Side-chain preferences of a nanobody modelled against prefoldin subunit beta

The target is prefoldin subunit beta from the Asgard group: MNMSQNISRQLEDKLKQYQTLQQKLMSVQQQIQQMKVEQIEIEKALKEIKELPEDEQCYRNIGRIMVKSTIKDTKTKLTDRKELIETRIELSQKSHDKIQKQFTELEQTIRSSLERSDAEKAS

The starting nanobody, numbered sequentially along its chain, is: QVQLVESGGGLVQAGGSLRLSCAASGRTSNVFTMAWFRRAPGKEREFVAAINLYGGTTYYTDSVKGRFTISRDHAKNTVSLQMNSLRPEDTAVYYCAASQYGIPVRRLFSSWGQGTRVTVSA

Predicted structure:
């Protein structure tokens, strides 16, 4: 067997925990990125309609149908959606930062354990 | 279980560039990290760079930061090392390695390629 010999069960458990945190970080980062894409799209839409008359008619796609609306109503809905997404991004970023701290602390512990294990093998 | 094949090595003058590629095949579903190590004559293998295949996080040894870039090819299971501003001390056999663990420590890499030689002349 060519794998590193004598990895303790305690170290292996920490390695598995490290991988779980890493997968969690990737998942949260992906969610944040998807919300940021939607945020950019909403900002572009608001910019495009900013100077249009508020009473002007427009249409929104709802599935396979177009629903009549106004520029005023559309601005309100997009602004509300933007604020909701901003809040969700903020909460997700805080969660990411908490997990990142746990990840960094565990990494330091694992590296220290590997150094200690190497010293014990020298005997 | 995982087979790794390096390519792209060769002879280049100092200041030049090379791009190494590593193709992984076999049971790649358990591979979490891929890395490049190098061995200069008379020395042990040393870590060069690594990439986490699930999040894209990269790691570099200090002597190559700013000069080397590890990346995942858009094609699955291929990792590349772009080596710029090469120096004679970069001369080594470069090995691709794979690990099921997310931390890029040599001891935890269980799959290795045969290596590709890089020679940097003055």
């Amino acid at each position: 067997m060519n794998m590193s010999q004598n990895i303790s069960r305690q170290l292996e458990d920490k390695l598995k925990q490290y991988q779980t945190l890493q997968q969690k970080l990737m998942s949260v980062q992906q969610q944040i990125q998807q919300m940021k894409v939607e945020q950019i799209e909403i900002e572009k839409a608001l910019k495009e309609i900013k100077e249009l008359p508020e009473d002007e008619q427009c249409y929104r796609n709802i599935g396979r149908i177009m629903v009549k609306s106004t520029i005023k109503d559309t601005k309100t809905k997009l602004t509300d959606r933007k604020e909701l997404i901003e809040t969700r991004i903020e909460l997700s970023q805080k969660s990411h930062d908490k997990i990142q701290k746990q990840f960094t602390e565990l990494e330091q512990t694992i590296r220290s354990s590997l150094e200690r294990s190497d010293a014990e093998k020298a005997s | 279980q995982v087979q790794l094949v390096e390519s792209g090595g060769g002879l280049v003058q100092a200041g030049g560039s090379l791009r190494l590629s590593c193709a992984a095949s076999g049971r790649t579903s358990n591979v979490f990290t891929m890395a490049w190590f190098r061995r200069a004559p008379g020395k042990e293998r040393e870590f060069v760079a690594a990439i986490n295949l699930y999040g894209g996080t990269t790691y570099y040894t200090d002597s190559v930061k700013g000069r080397f870039t590890i990346s995942r090819d858009h094609a699955k299971n291929t990792v590349s090392l772009q080596m710029n501003s090469l120096r004679p001390e970069d001369t080594a056999v470069y090995y691709c390695a794979a690990s099921q663990y997310g931390i890029p420590v040599r001891r935890l890499f269980s799959s290795w390629g045969q290596g590709t030689r890089v020679t940097v002349s003055a």

All structures and binding outcomes described here are computed, and none has been measured.

The first design swaps Gly102 to Trp and Pro104 to Val in the binder's CDR3 loop, and it ranks far better than the start. Gly102 only grazes the target's Tyr18 and Gln22, whereas Trp102 lies against Gln22, Leu25, Met26 and Phe103 and makes a backbone hydrogen bond to Gln22. Val104 replaces a faint contact with target Arg111 with a backbone hydrogen bond. The pose also shifts: binder Gln100 gains hydrogen bonds to target Gln19 and Gln22, binder Tyr54 gains one to the backbone of target Met26, and binder Phe32 leaves target Gln19 and Gln23. The indole plausibly covers a hydrophobic patch that glycine leaves bare, although the two swaps cannot be credited separately. This design becomes the incumbent, the best so far and the base for further swaps.

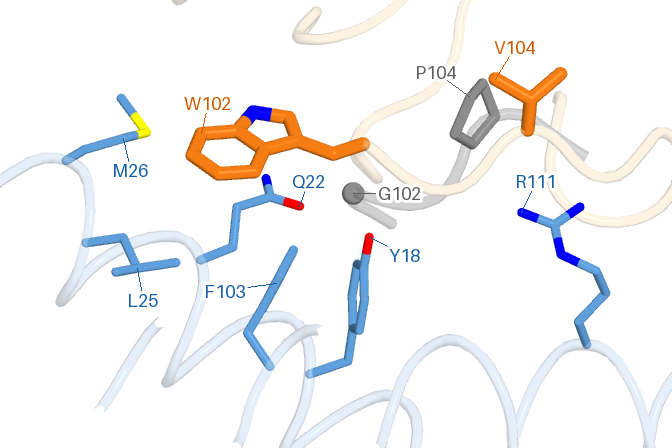
Gly102 to Trp and Pro104 to Val, with old side chains in gray, new ones in orange, and target Tyr18, Gln22, Leu25, Met26, Phe103 and Arg111 in blue. Each close-up shows one of several predicted models, with close polar atoms joined by dashes; the text goes by what most predictions agree on, which may be fewer bonds.

Swapping Thr58 to Leu in CDR2 leaves the ranking about level. Neither side chain keeps a contact with the target, so the added hydrophobicity presumably has nothing to act on. The incumbent stays.

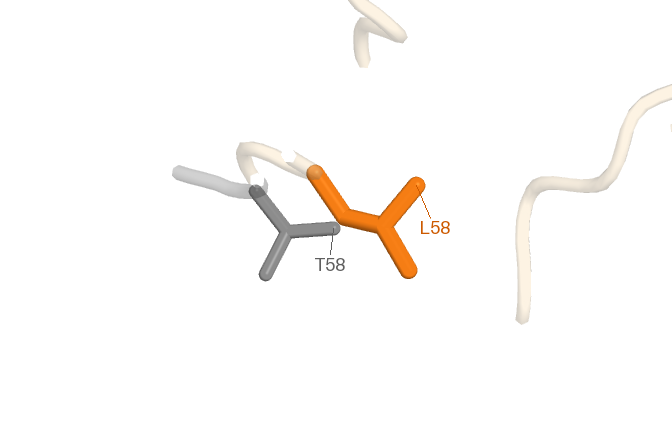
Thr58 to Leu, with no target residue near enough to draw.

Ile103 to Leu, in CDR3, also makes little predicted difference and is not kept. Both isomers sit against target Tyr18, Glu107, Ile110 and Arg111, with a backbone hydrogen bond to Tyr18. The site appears to accept either branching pattern, even though binder Val104 loses its hydrogen bond to Arg111.

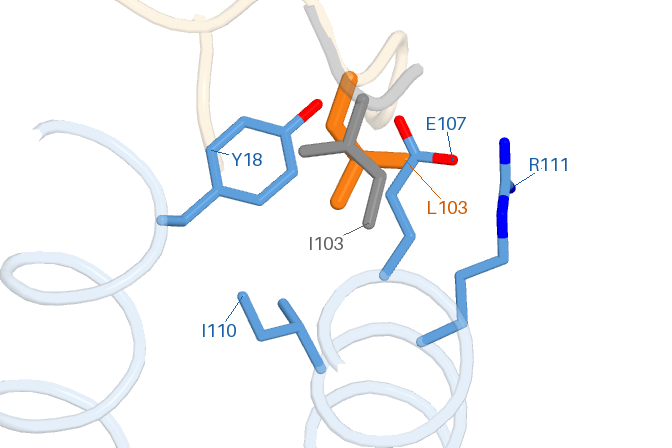
Ile103 to Leu among target Tyr18, Glu107, Ile110 and Arg111.

The next design combines Phe32 to Ser in CDR1 with Trp102 to Arg and Ile103 to Trp, for a large predicted loss. In the incumbent, Phe32 touches target Met26, while Trp102 and Ile103 cover the surface around target Phe103 and Ile110. The variant cannot be placed reliably, so its contacts are unknown. Lost aromatic packing, a charge on a hydrophobic patch and crowding at binder position 103 could each contribute.

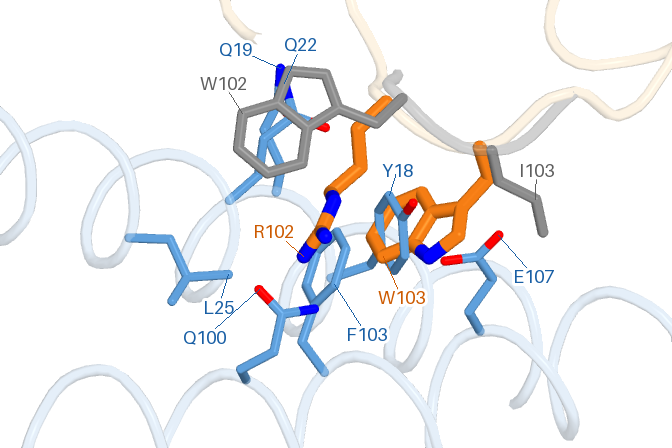
Ile103 to Trp and Trp102 to Arg, overlaid on the incumbent's pose beside target Tyr18, Gln22, Leu25, Phe103 and Glu107.

With Trp102 to Met and Ile103 to Met together, the design ranks about even with the incumbent, which is retained. Met102 keeps contact with target Gln22 and Phe103 but not Leu25 or Met26, while Met103 keeps the partners of isoleucine. Binder Phe32 picks up target Gln22, and binder Tyr54 and Val104 lose their hydrogen bonds to the target. An even result may reflect neutral swaps or opposing effects.

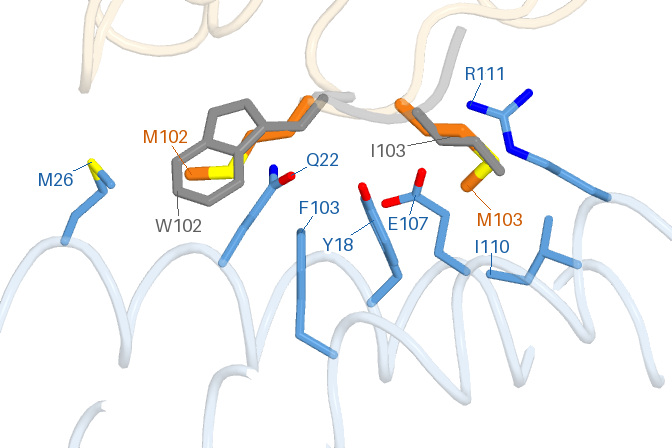
Trp102 to Met and Ile103 to Met near target Tyr18, Gln22, Met26, Phe103, Ile110 and Arg111.

Tyr101 to Arg, in CDR3, is predicted to weaken binding sharply. The tyrosine rests on target Leu15, Tyr18 and Gln19, and with arginine no dependable pose emerges. Because this swap stands alone, it marks the position as important, probably because a flexible, charged chain cannot replace a flat ring against leucine and tyrosine.

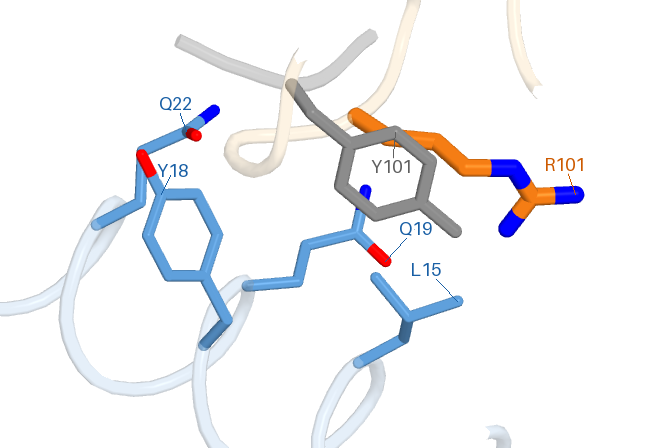
Tyr101 to Arg, overlaid on the incumbent's pose beside target Leu15, Tyr18, Gln19 and Gln22.

Pairing Tyr54 to Asp in CDR2 with Arg107 to Thr in CDR3 ranks far worse. Tyr54 contacts target Met26, while Arg107 leans on target Leu114, hydrogen bonds to Ser117 and forms a salt bridge with Asp118, close to the like charge of Lys121. The swaps remove both the ring and the positive charge, but the resulting pose is too uncertain to show which matters more.

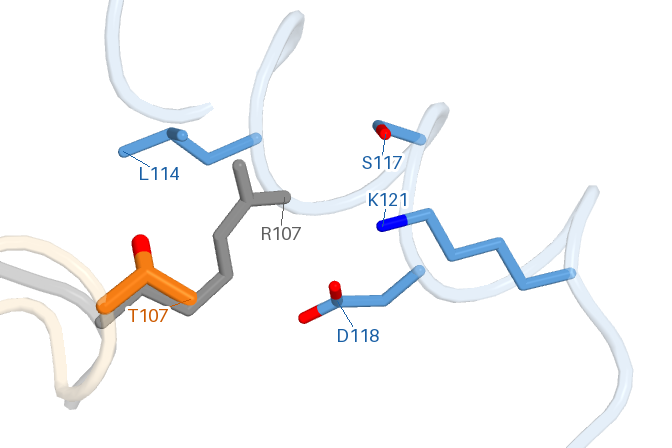
Arg107 to Thr beside target Leu114, Ser117, Asp118 and Lys121.

Ile103 to Met on its own gives a predicted gain and becomes the incumbent. Methionine touches the same target residues, Tyr18, Glu107, Ile110 and Arg111, and keeps the backbone bond to Tyr18. Meanwhile, hydrogen bonds to target Arg111 and Ser117 disappear, and binder Leu108 leaves target Leu114. These contacts do not explain the gain, though an unbranched chain may fit more comfortably. The result suggests that Trp102 to Met cancels this benefit in the earlier double-methionine design.

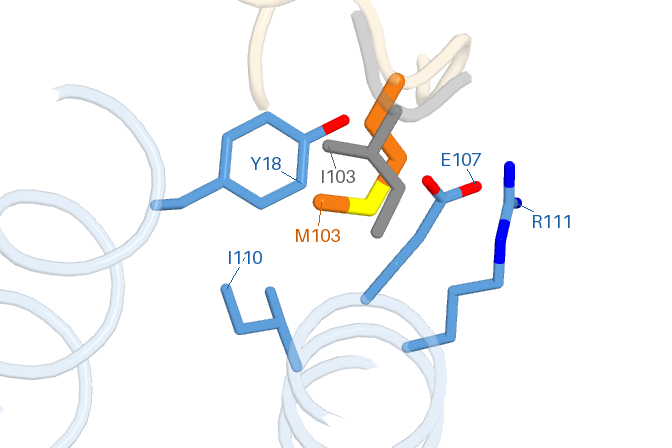
Ile103 to Met among target Tyr18, Glu107, Ile110 and Arg111.

Swapping Tyr54 to Arg brings a large predicted loss. Both residues touch target Met26, so the contacts alone do not account for it. Aromatic rings associate well with methionine, and a charged side chain is probably a poorer partner there.

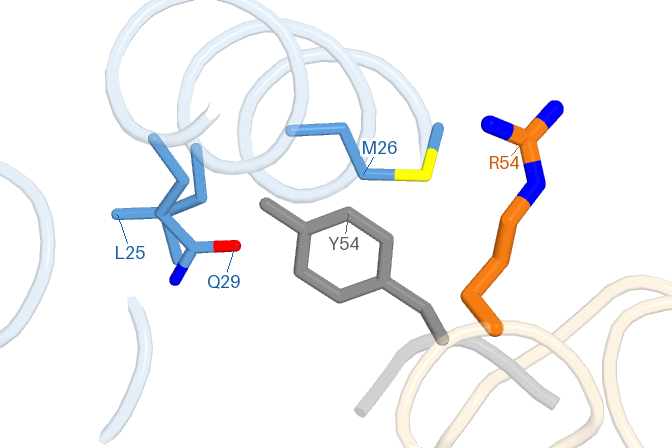
Tyr54 to Arg beside target Leu25, Met26 and Gln29.

The design carrying Met103 to Asp ranks far worse. Methionine nestles among target Tyr18, Glu107, Ile110 and Arg111, whereas the aspartate variant has no trustworthy placement. A short carboxylate would probably be costly to bury beside Ile110 and be repelled by Glu107, despite the nearby arginine.

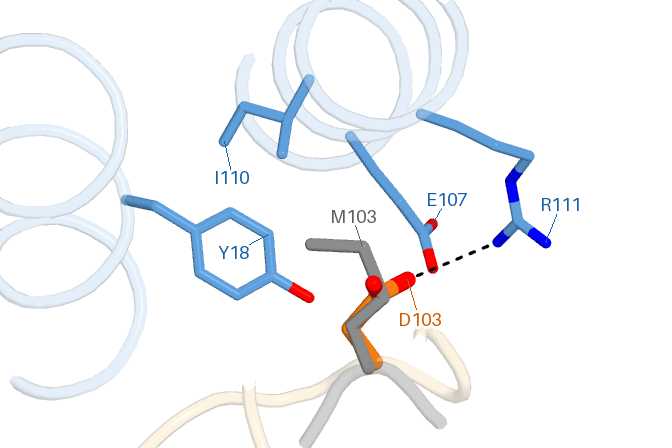
Met103 to Asp with target Tyr18, Glu107, Ile110 and Arg111.

Three CDR2 swaps, Tyr54 to Phe, Gly55 to Asp and Thr58 to Leu, are together predicted to strengthen binding, and all pass into the new incumbent. Where Tyr54 touches only target Met26, Phe54 also reaches Gln29 and Gln30. Positions 55 and 58 make no lasting target contact before or after, and Thr58 to Leu alone is neutral in the earlier design. The broader packing of the ring is thus a likely cause, but an effect of Asp55 on the loop cannot be excluded.

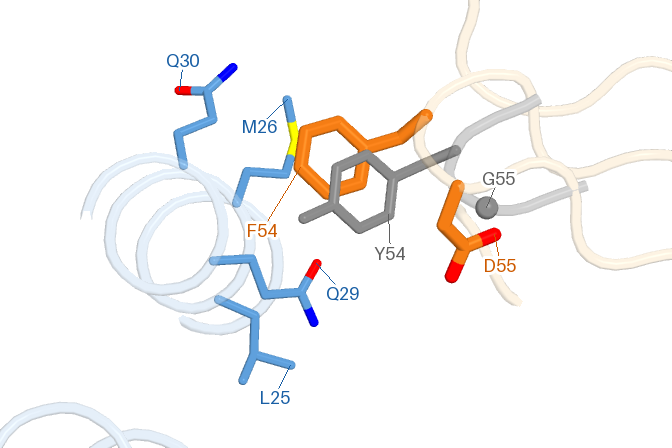
Tyr54 to Phe and Gly55 to Asp near target Leu25, Met26, Gln29 and Gln30.

A design with Phe32 to Tyr, Phe54 to Met and Trp102 to Leu ranks worse. Residue 32 moves from target Met26 to Gln22, and Met54 keeps target Met26 but loses Gln29 and Gln30. Leu102 holds target Gln22 and Phe103 and adds Tyr18, yet gives up Leu25 and Met26. Thinner coverage around Met26 may explain the loss, with no single swap isolated.

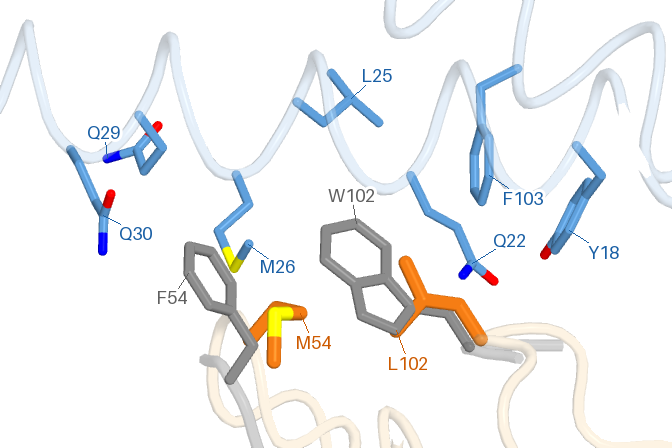
Trp102 to Leu and Phe54 to Met near target Tyr18, Gln22, Leu25, Met26, Gln29, Gln30 and Phe103.

Tyr101 to Leu with Met103 to Trp produces a large predicted loss. Both original residues press on target Tyr18, and the variant finds no well-defined pose. Leucine may cover too little of the tyrosine's footprint, or tryptophan may be too bulky. Both designs containing Trp103 fare badly, although neither tests it alone.

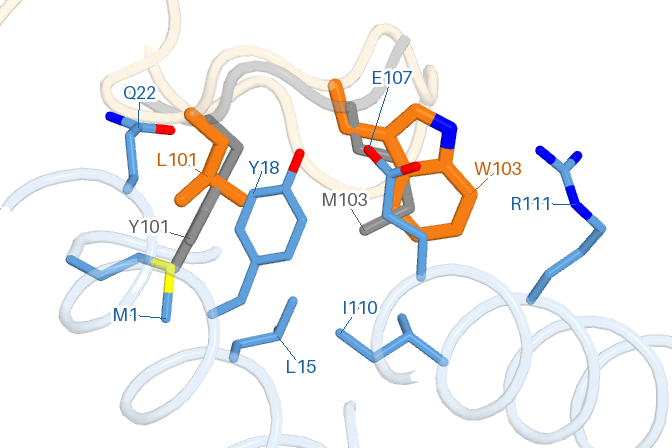
Tyr101 to Leu and Met103 to Trp near target Leu15, Tyr18, Glu107, Ile110 and Arg111.

Arg107 to Ser leaves predicted binding essentially unchanged, and the incumbent stands. Serine gives up the salt bridge to target Asp118 and only brushes Leu114, which binder Leu108 now contacts. The salt bridge therefore seems dispensable, as solvent-exposed ones often are. This points tentatively to Tyr54 to Asp as the costlier swap in its earlier pairing with Arg107 to Thr.

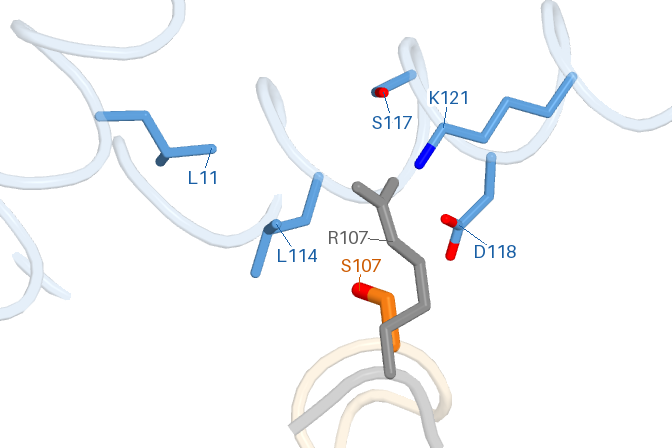
Arg107 to Ser beside target Leu11, Leu114, Ser117, Asp118 and Lys121.

When Phe54 to Gln is combined with Leu108 to Phe in CDR3, the design ranks far worse. Phe108 keeps target Leu15 and adds Ile110 and Leu114, but Gln54 retains only target Met26, and binder Val105 loses target Arg111. The missing ring at position 54 may outweigh the new packing, or Phe108 may itself displace the loop.

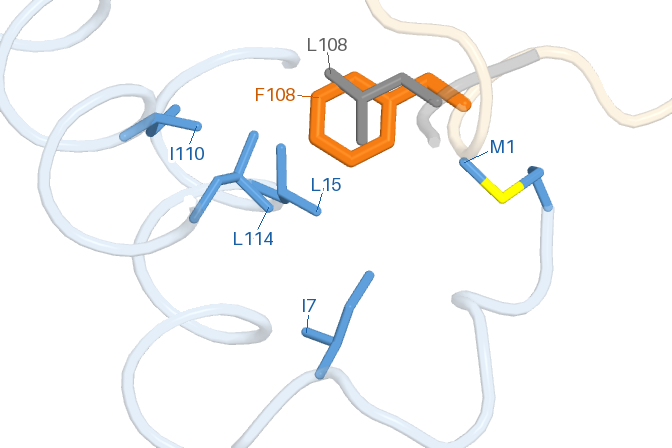
Leu108 to Phe among target Met1, Ile7, Leu15, Ile110 and Leu114.

Phe32 to Leu together with Trp102 to Thr is predicted to weaken binding greatly. Leu32 keeps target Met26 and adds Gln22. Thr102 hydrogen bonds to target Tyr18 and Gln22 but no longer reaches Leu25, Met26 or Phe103. The new polar bonds apparently cannot replace that hydrophobic coverage, though Leu32 may share responsibility.

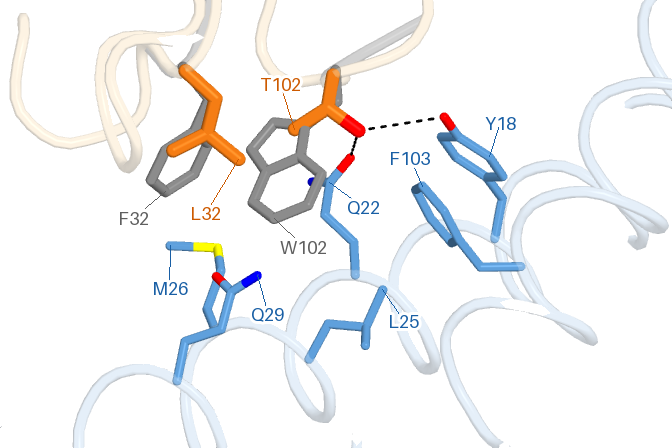
Trp102 to Thr and Phe32 to Leu near target Tyr18, Gln22, Leu25, Met26, Gln29 and Phe103.

The best design overall carries Tyr54 to Phe, Gly55 to Asp, Thr58 to Leu, Gly102 to Trp, Ile103 to Met and Pro104 to Val. It ranks far better than the start, and its interface is predicted with confidence.

Its sequence is: QVQLVESGGGLVQAGGSLRLSCAASGRTSNVFTMAWFRRAPGKEREFVAAINLFDGTLYYTDSVKGRFTISRDHAKNTVSLQMNSLRPEDTAVYYCAASQYWMVVRRLFSSWGQGTRVTVSA

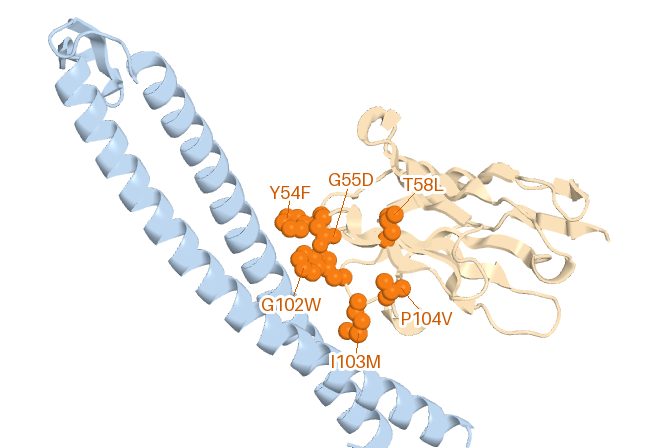
The final complex, with the target in pale blue, the binder in pale orange and side chains that differ from the start as orange spheres.

The predictions favor a binder that covers the target's helices with aromatic and hydrophobic side chains, chiefly from CDR3. They favor tyrosine at position 101 against target Leu15, Tyr18 and Gln19, and tryptophan at 102 across target Gln22, Leu25, Met26 and Phe103. At 103 they prefer a medium-sized nonpolar chain beside target Tyr18 and Ile110, with methionine the best of those tried. Backbone hydrogen bonds to target Tyr18 and Gln22 accompany this packing. In CDR2, position 54 does best with an aromatic ring against target Met26.

Binder positions 58 and 107 appear more tolerant. The predictions argue against arginine at 54 or 101 and aspartate at 103. Less directly, since the evidence comes from combined swaps, they also disfavor tryptophan at 103, other nonaromatic residues at 54, and smaller or charged residues at 102.